# A helical minibinder against UPF0102 protein COT97_00135

The starting design is a 67-residue minibinder that lays two helices against UPF0102 protein COT97_00135 from Candidatus Falkowbacteria.

Target: MSNIKKKIGNWGEENAARFLINRGYAIVQKNYHSRYGEIDIICTKDDELIFVEVKTRRQGGLGSGEESVDYKKRQKIRLTIEDYLQKHETKGFPQFDVIVIELNGVKQKINHYRSVEI

Starting design: SEFEEELEELKEDIELLKFFIRIYNNELKEYKNDPDDEEGASMLKMMKDLIPDMKEEIKERMAELAQ

Predicted complex (target, then binder):
């Protein structure tokens, strides 16, 4: 399975990681997998432990719910975060963020939605 | 059919690649007007490195479907 979608998605995750680093985040791990699902980026800043979902997409495909995640995905993310916390000695309260990289036909636009409810 | 599914996926991927290249070219134009933009330079390098790889994959898939 190779395809352009996978390559652009991987570019989006790297782009998001660089975006976070440039803003003072420290990357702990990328592409964490559990039996429930996966987390794209795990990072820290100001003693917070932050779990990040990265979305890369074309403009015009989504409404006001750019930071939203459907119920099934939210459950998987929650369980995967809990899996991580059980397996790692961590400090700080877990926080879930969403980064959206929007390709609007002219430029990329990166939006960082902090403390998204799951 | 399997052929029709592969052809449709290839068409979608070609459109995505065209979209990605268009953004790269536009960002490159903007960068030439503001060369001190370090974040823009980093993004452009990542895109520049990726585009030839994607073009080669598309070329190979087109050749396979033409068989």
């Amino acid at each position: 399975m190779s395809n352009i979608k996978k390559k652009i998605g991987n570019w989006g995750e790297e782009n998001a990681a660089r975006f976070l680093i440039n803003r003072g985040y420290a990357i702990v791990q990328k592409n964490y997998h559990s039996r429930y699902g996966e987390i794209d980026i795990i990072c820290t800043k100001d003693d917070e432990l932050i779990f990040v979902e990265v979305k890369t997409r074309r403009q015009g495909g989504l409404g006001s719910g750019e930071e939203s995640v459907d119920y099934k995905k939210r459950q998987k993310i929650r369980l995967t975060i809990e899996d991580y916390l059980q397996k790692h000695e961590t400090k700080g309260f877990p926080q879930f963020d969403v980064i959206v990289i929007e390709l609007n036909g002219v430029k990329q636009k990166i939006n960082h939605y902090r403390s998204v409810e799951i | 059919s399997e052929f029709e599914e592969e052809l449709e996926e290839l068409k979608e991927d070609i459109e995505l690649l065209k979209f990605f290249i268009r953004i790269y070219n536009n960002e490159l134009k903007e960068y030439k007007n503001d060369p001190d933009d370090e974040e823009g330079a980093s993004m452009l390098k990542m895109m520049k490195d990726l585009i030839p790889d994607m073009k080669e994959e598309i070329k190979e898939r087109m050749a396979e479907l033409a068989q």

On binder helix 1, Leu16 and Phe20 rest against the target's N-terminal helix around Ile8, while Phe19 and Ile23 meet target Leu103 and the loop after it. On helix 2, Met46, Met47 and Leu50 gather around target Trp11, and Met54 and Ile58 cover target Ile4. The target's basic Lys5, Lys7, Arg18 and Arg58 border this nonpolar patch.

All structures and outcomes here are computed predictions, untested by experiment. Each variant is made from, and compared with, the best design so far, called the template.

## The nonpolar patch and its basic border

With Asp53 to Ser in place, the binder appears to match the template in predicted affinity. Asp53, on helix 2, only grazes target Lys7, whereas serine hydrogen-bonds to it. The new bond may simply offset the lost charge attraction, and the replacement is not kept.

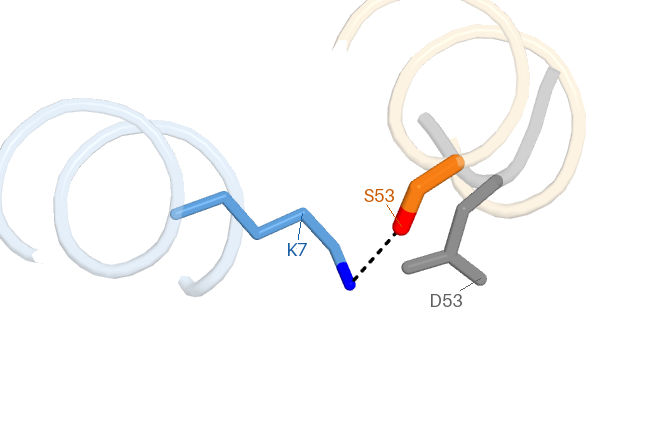
Asp53 to Ser beside target Lys7, with the old side chain gray, the new one orange and target residues blue. Throughout, dashed lines are the polar contacts of just the one model drawn; the discussion ignores those that don't recur across predictions.

The predicted effect on affinity of Asp13 to Gln, Phe19 to Leu and Met47 to His together is detrimental. In the template, Asp13 touches target Ile4, Phe19 lies against target Arg58 and Leu103 through Gly105, and Met47 meets target Trp11. The variant cannot be placed reliably, so its contacts do not reveal which replacement is responsible. All three are dropped.

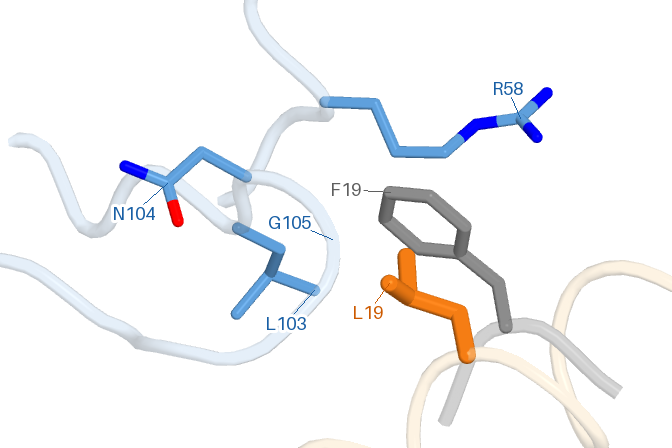
Phe19 to Leu with target Arg58, Leu103, Asn104 and Gly105.

The binder with Phe20 to Glu is expected to bind less avidly than the template. The ring sits on target Ile8 and Trp11, but glutamate instead forms a salt bridge with target Arg58, and the binder takes a different orientation. The ion pair probably cannot repay the loss of a nonpolar anchor, and Phe20 stays.

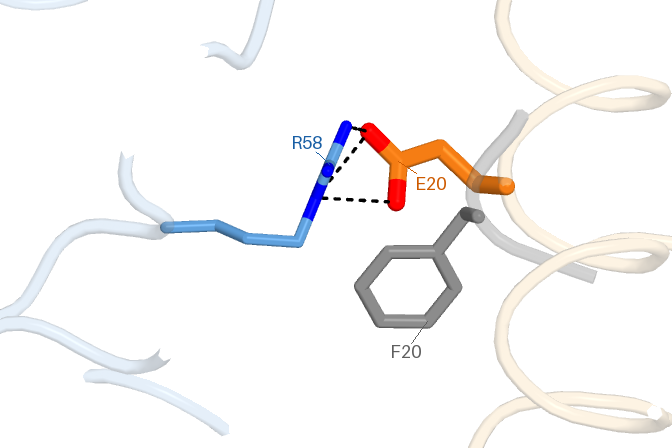
Phe20 to Glu with target Arg58, the earlier binder overlaid on the variant's pose.

Changing Leu16 to Asp is predicted to make a stronger binder. Leucine lies against target Lys5 and Ile8; aspartate still touches Ile8 and forms salt bridges with both Lys5 and Arg58 of the target. Nearby, binder Glu12 switches from Lys5 to Arg58, and binder Asp13 pairs with Lys5. A carboxylate seems to suit a site between two positive side chains better than a hydrocarbon does. This variant becomes the template.

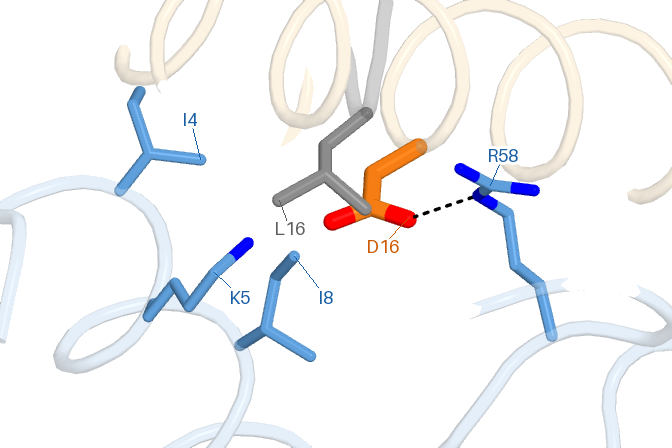
Leu16 to Asp among target Ile4, Lys5, Ile8 and Arg58.

## The outer contacts of helix 1

With Glu30 to Val in place, the modelled binder appears to equal the template. Glu30 makes only marginal contact with target Lys107, and valine finds no lasting partner, which suggests that the position contributes little. The template is unchanged.

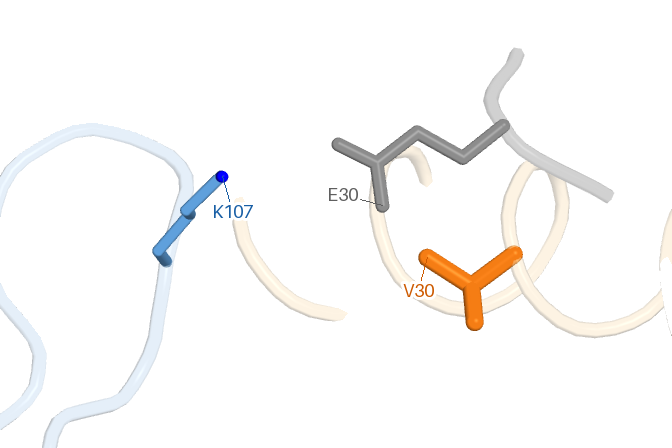
Glu30 to Val near target Lys107.

No effect on affinity is expected from Glu9 to Asp. Glu9 brushes target Ser2, while aspartate forms a salt bridge with target Lys5. Binder Asp16 loses its own bridge to that lysine, so the change seems to move an interaction without adding one. Glu9 is retained.

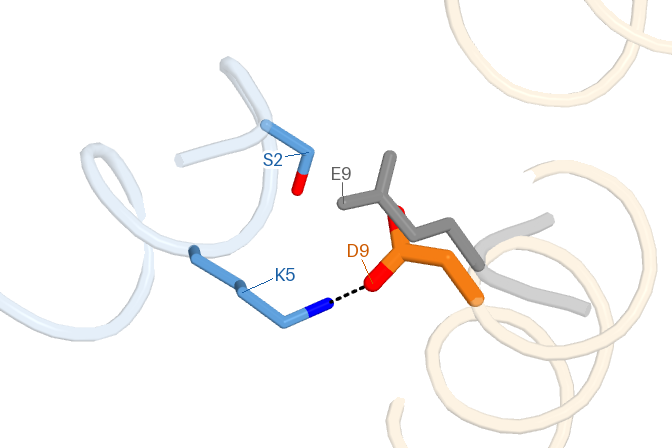
Glu9 to Asp with target Ser2 and Lys5.

## The face along the target's N-terminal helix

The binder with Asp13 to Gly, Glu39 to Val and Ile58 to Gln is predicted to bind far less avidly than the template. Glycine gives up contacts with target Ser2, Ile4 and Lys5, glutamine fails to hold target Ile4, and valine trades a hydrogen bond with target Asn22 for contact with target Gln108. The binder shifts, and its Asp16 leaves target Lys5 and Ile8. Uncovering Ile4 and putting a flexible glycine in a helix are both plausible causes, though neither is isolated. The variant is discarded.

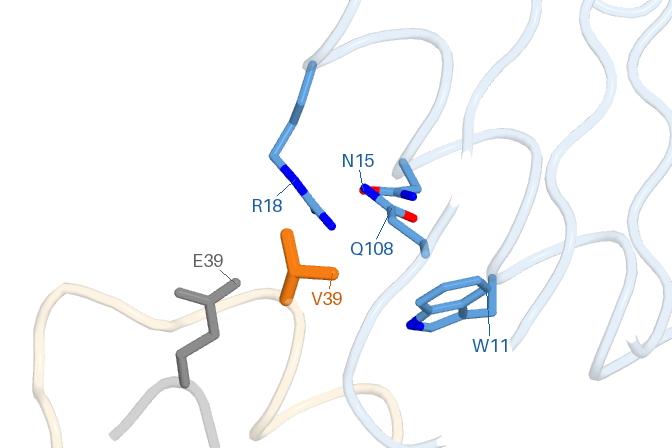
Glu39 to Val with target Trp11, Asn15, Arg18 and Gln108, the earlier binder overlaid on the variant's pose.

Introducing Glu9 to Arg, Met43 to Phe and Met47 to Leu is expected to leave a much weaker binder. Both methionines lie against target Trp11 in the template, and Met43 also reaches target Gln108. No dependable arrangement emerges for the variant, so any explanation is tentative: less pliable side chains may fit the tryptophan poorly, or arginine may be repelled by target Lys5. None is carried forward.

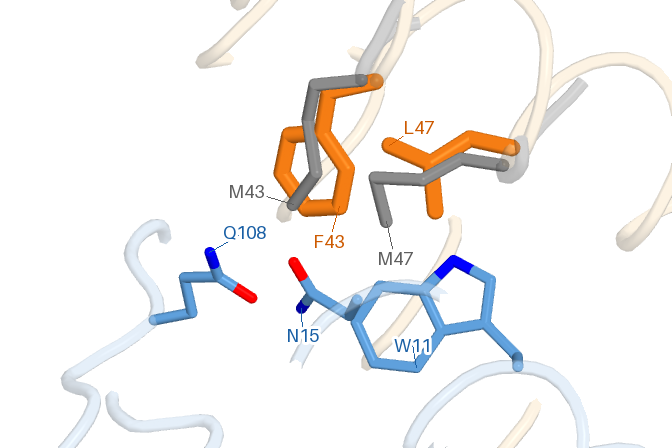
Met43 to Phe and Met47 to Leu, overlaid on the earlier design's pose, with target Trp11, Asn15 and Gln108.

With Glu12 to Leu, Phe20 to Met and Met46 to Val in place, the binder appears to fall far below the template in predicted affinity. Leu12 touches target Arg58 but cannot form the salt bridge, and Met20 holds target Ile8 and Trp11 but loses Leu103. Met46 spans target Glu14, Asn15 and Arg18, whereas the shorter valine reaches only Glu14. The binder also shifts, breaking the bridges from its Asp13 and Asp16 to target Lys5. Any of these losses could contribute, and the template stands.

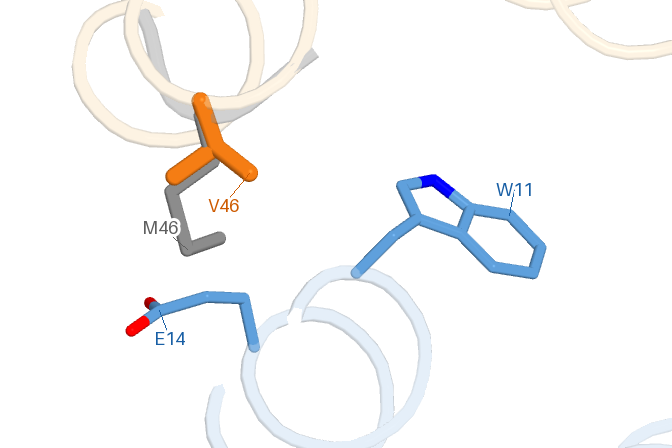
Met46 to Val with target Trp11 and Glu14, the earlier binder overlaid on the variant's pose.

For Arg22 to Met, Ser42 to Gln and Asp53 to Glu, essentially no effect on affinity is expected. Met22 settles on target Gly105, which arginine only skims. Position 42 moves its hydrogen bond from target Arg18 to target Asn22, and Glu53 adds a salt bridge with target Lys7. These gains may be too peripheral to matter, or may be offset as binder Met43 leaves target Trp11. The variant is not adopted.

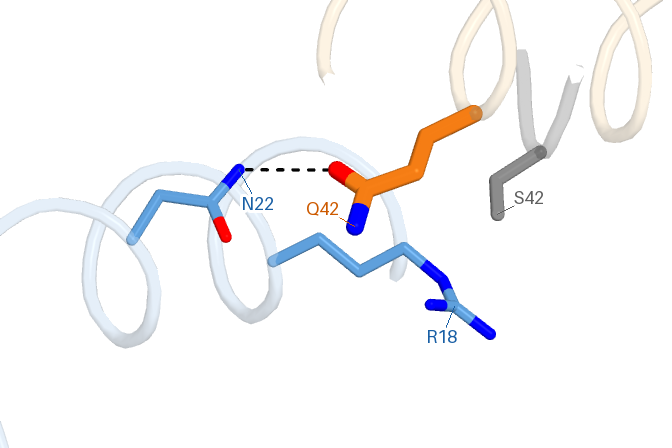
Ser42 to Gln with target Arg18 and Asn22.

The binder with Met54 to Tyr is predicted to bind far less avidly than the template. Methionine fits against target Ile4 and Ile8, and with tyrosine the binder has no well-defined placement. A rigid ring with a polar tip may not fit where a slender, flexible chain does. Met54 stays.

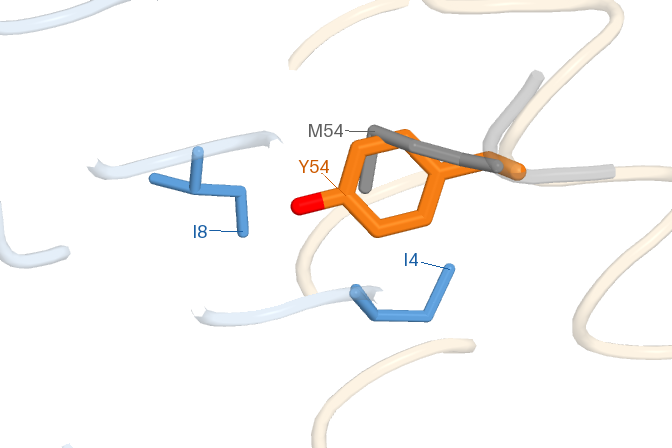
Met54 to Tyr, overlaid on the earlier design's pose, with target Ile4 and Ile8.

Combining Glu39 to Asn, Ser42 to Thr and Met47 to Tyr is predicted to yield a stronger binder. Tyr47 keeps the contact with target Trp11 and adds a hydrogen bond to target Gln108. Thr42 still rests on target Arg18 but lacks serine's hydrogen bond, and Asn39 hardly reaches target Asn22, to which glutamate bonds. An aromatic partner for the tryptophan is a plausible source of the gain, but the replacements are not tested separately. All three enter the template.

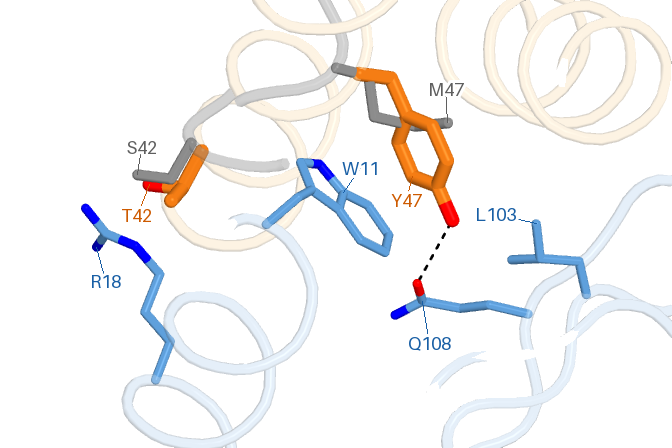
Met47 to Tyr and Ser42 to Thr with target Trp11, Arg18, Leu103 and Gln108.

With Arg22 to Lys, Tyr47 to Thr and Glu57 to Asp in place, the modelled binder appears to underperform the template by a wide margin. Lys22 makes fuller contact with target Gly105 and Val106. Thr47 hydrogen-bonds to target Trp11 but gives up the ring's packing and the bond to target Gln108, while Asp57 keeps target Ile4 and loses Asn3. Binder Glu9 also releases target Ser2. The shorter side chains at 47 and 57 may cover too little surface, though their shares are unknown. The variant is set aside.

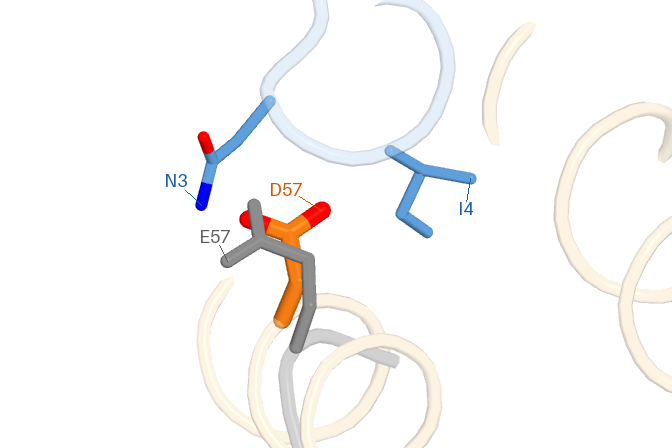
Glu57 to Asp with target Asn3 and Ile4.

## The flank of helix 2

On the current template, Asp53 to Ser has no expected effect on affinity. Both side chains lie against target Lys7, and serine adds a hydrogen bond. As in the starting design, trading a charge for that bond seems roughly neutral, and Asp53 remains.

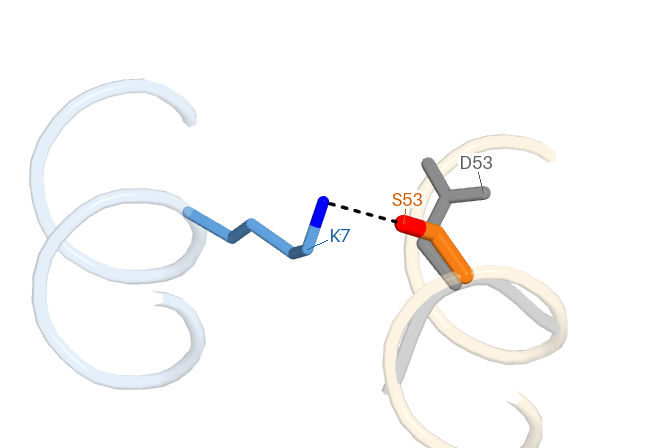
Asp53 to Ser next to target Lys7.

The binder with Glu56 to Ala is expected to bind about as avidly as the template. Neither side chain has a persistent target contact, which probably explains the tolerance. Glu56 is kept.

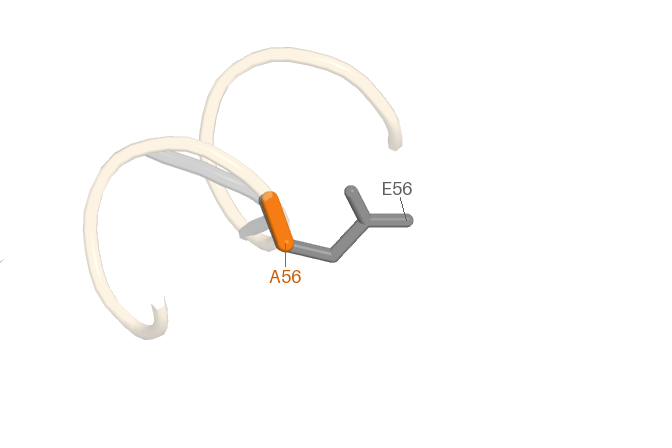
Glu56 to Ala, with no target residue near enough to draw.

## Target Leu103 and the adjoining loop

Changing Phe19 to Leu, Ile23 to Leu and Asn39 to Glu is predicted to produce a stronger binder. Leu19 preserves the contacts with target Arg58 and Leu103. Leu23 keeps target Leu103 and Lys107 while exchanging Val106 for Gly105, and the restored Glu39 has no stable partner. Binder Arg22 now rests on Gly105, and binder Asn26 hydrogen-bonds to that glycine's backbone. The leucines, which favor helices, may seat helix 1 better against the loop, although no single replacement can be credited. This variant becomes the template, so Phe19 to Leu has featured in both a loss and a gain.

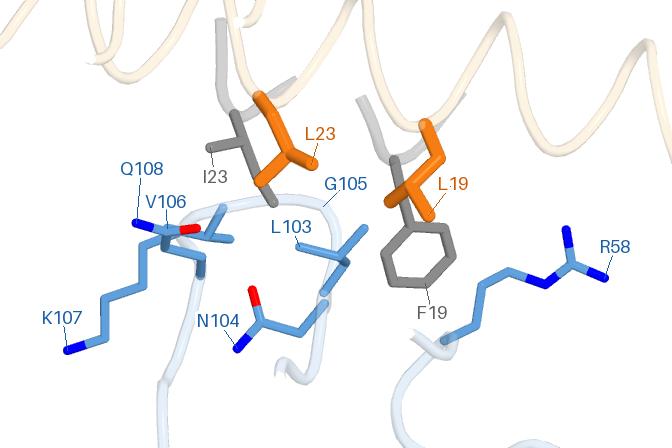
Ile23 to Leu and Phe19 to Leu with target Arg58 and Leu103 through Gln108.

With Glu15 to Gln, Arg22 to Val and Leu23 to Met in place, the binder appears level with the template in predicted affinity. Position 15 stays at the fringe of target Arg58, and valine preserves the contact with target Gly105. Met23 extends to target Val106 and Gln108, while binder Leu50 loses target Ile8. The broader loop contact brings no evident net benefit, and the template is retained.

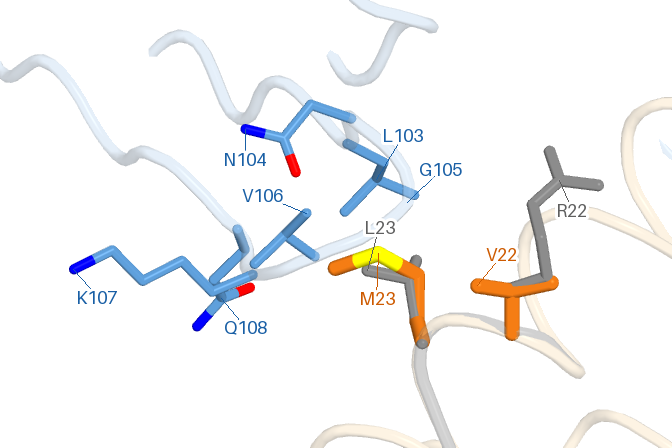
Leu23 to Met and Arg22 to Val with target Leu103 through Gln108.

## The whole interface

The best design carries Leu16 to Asp, Phe19 to Leu, Ile23 to Leu, Ser42 to Thr and Met47 to Tyr. It is predicted to bind far better than the starting design, with a confidently modelled interface.

Final design: SEFEEELEELKEDIEDLKLFIRLYNNELKEYKNDPDDEEGATMLKMYKDLIPDMKEEIKERMAELAQ

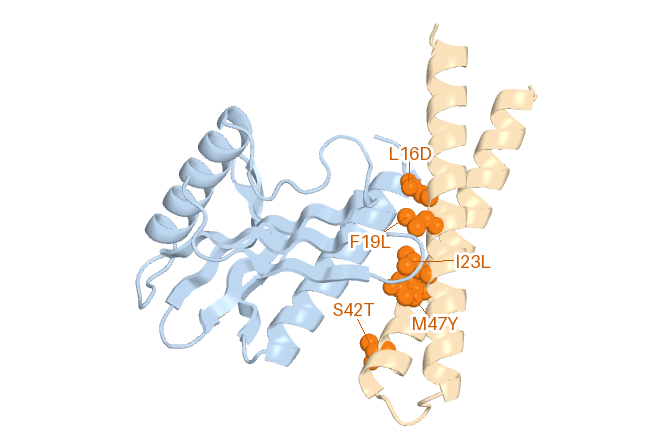
The final complex, with the target pale blue, the binder pale orange and the side chains that differ from the start as orange spheres.

The predictions favor a nonpolar center over target Ile4, Ile8 and Trp11. The binder supplies it with phenylalanine at 20, flexible methionines at 43, 46 and 54, tyrosine at 47, and aliphatic side chains at 50 and 58. Single replacements support Phe20 and Met54, while the others rest on contacts or combined changes. The hydrogen bond from Tyr47 to target Gln108 is absent from the final interface, so its packing on Trp11 is the more consistent feature.

Beside this center, the predictions favor acidic side chains at binder positions 12, 13 and especially 16, facing target Lys5 and Arg58. Medium-sized nonpolar residues at 19 and 23 suit target Leu103 and its loop, where binder Asn26 bonds to the backbone. Binder positions 30, 53 and 56 tolerate the replacements tried, and extra polar contacts at the rim bring no clear gain.

The predictions disfavor an acid at binder position 20 and tyrosine at 54. With less certainty about individual causes, they also disfavor combinations that remove the acids at 12 or 13 or put short, branched side chains at 46 or 47.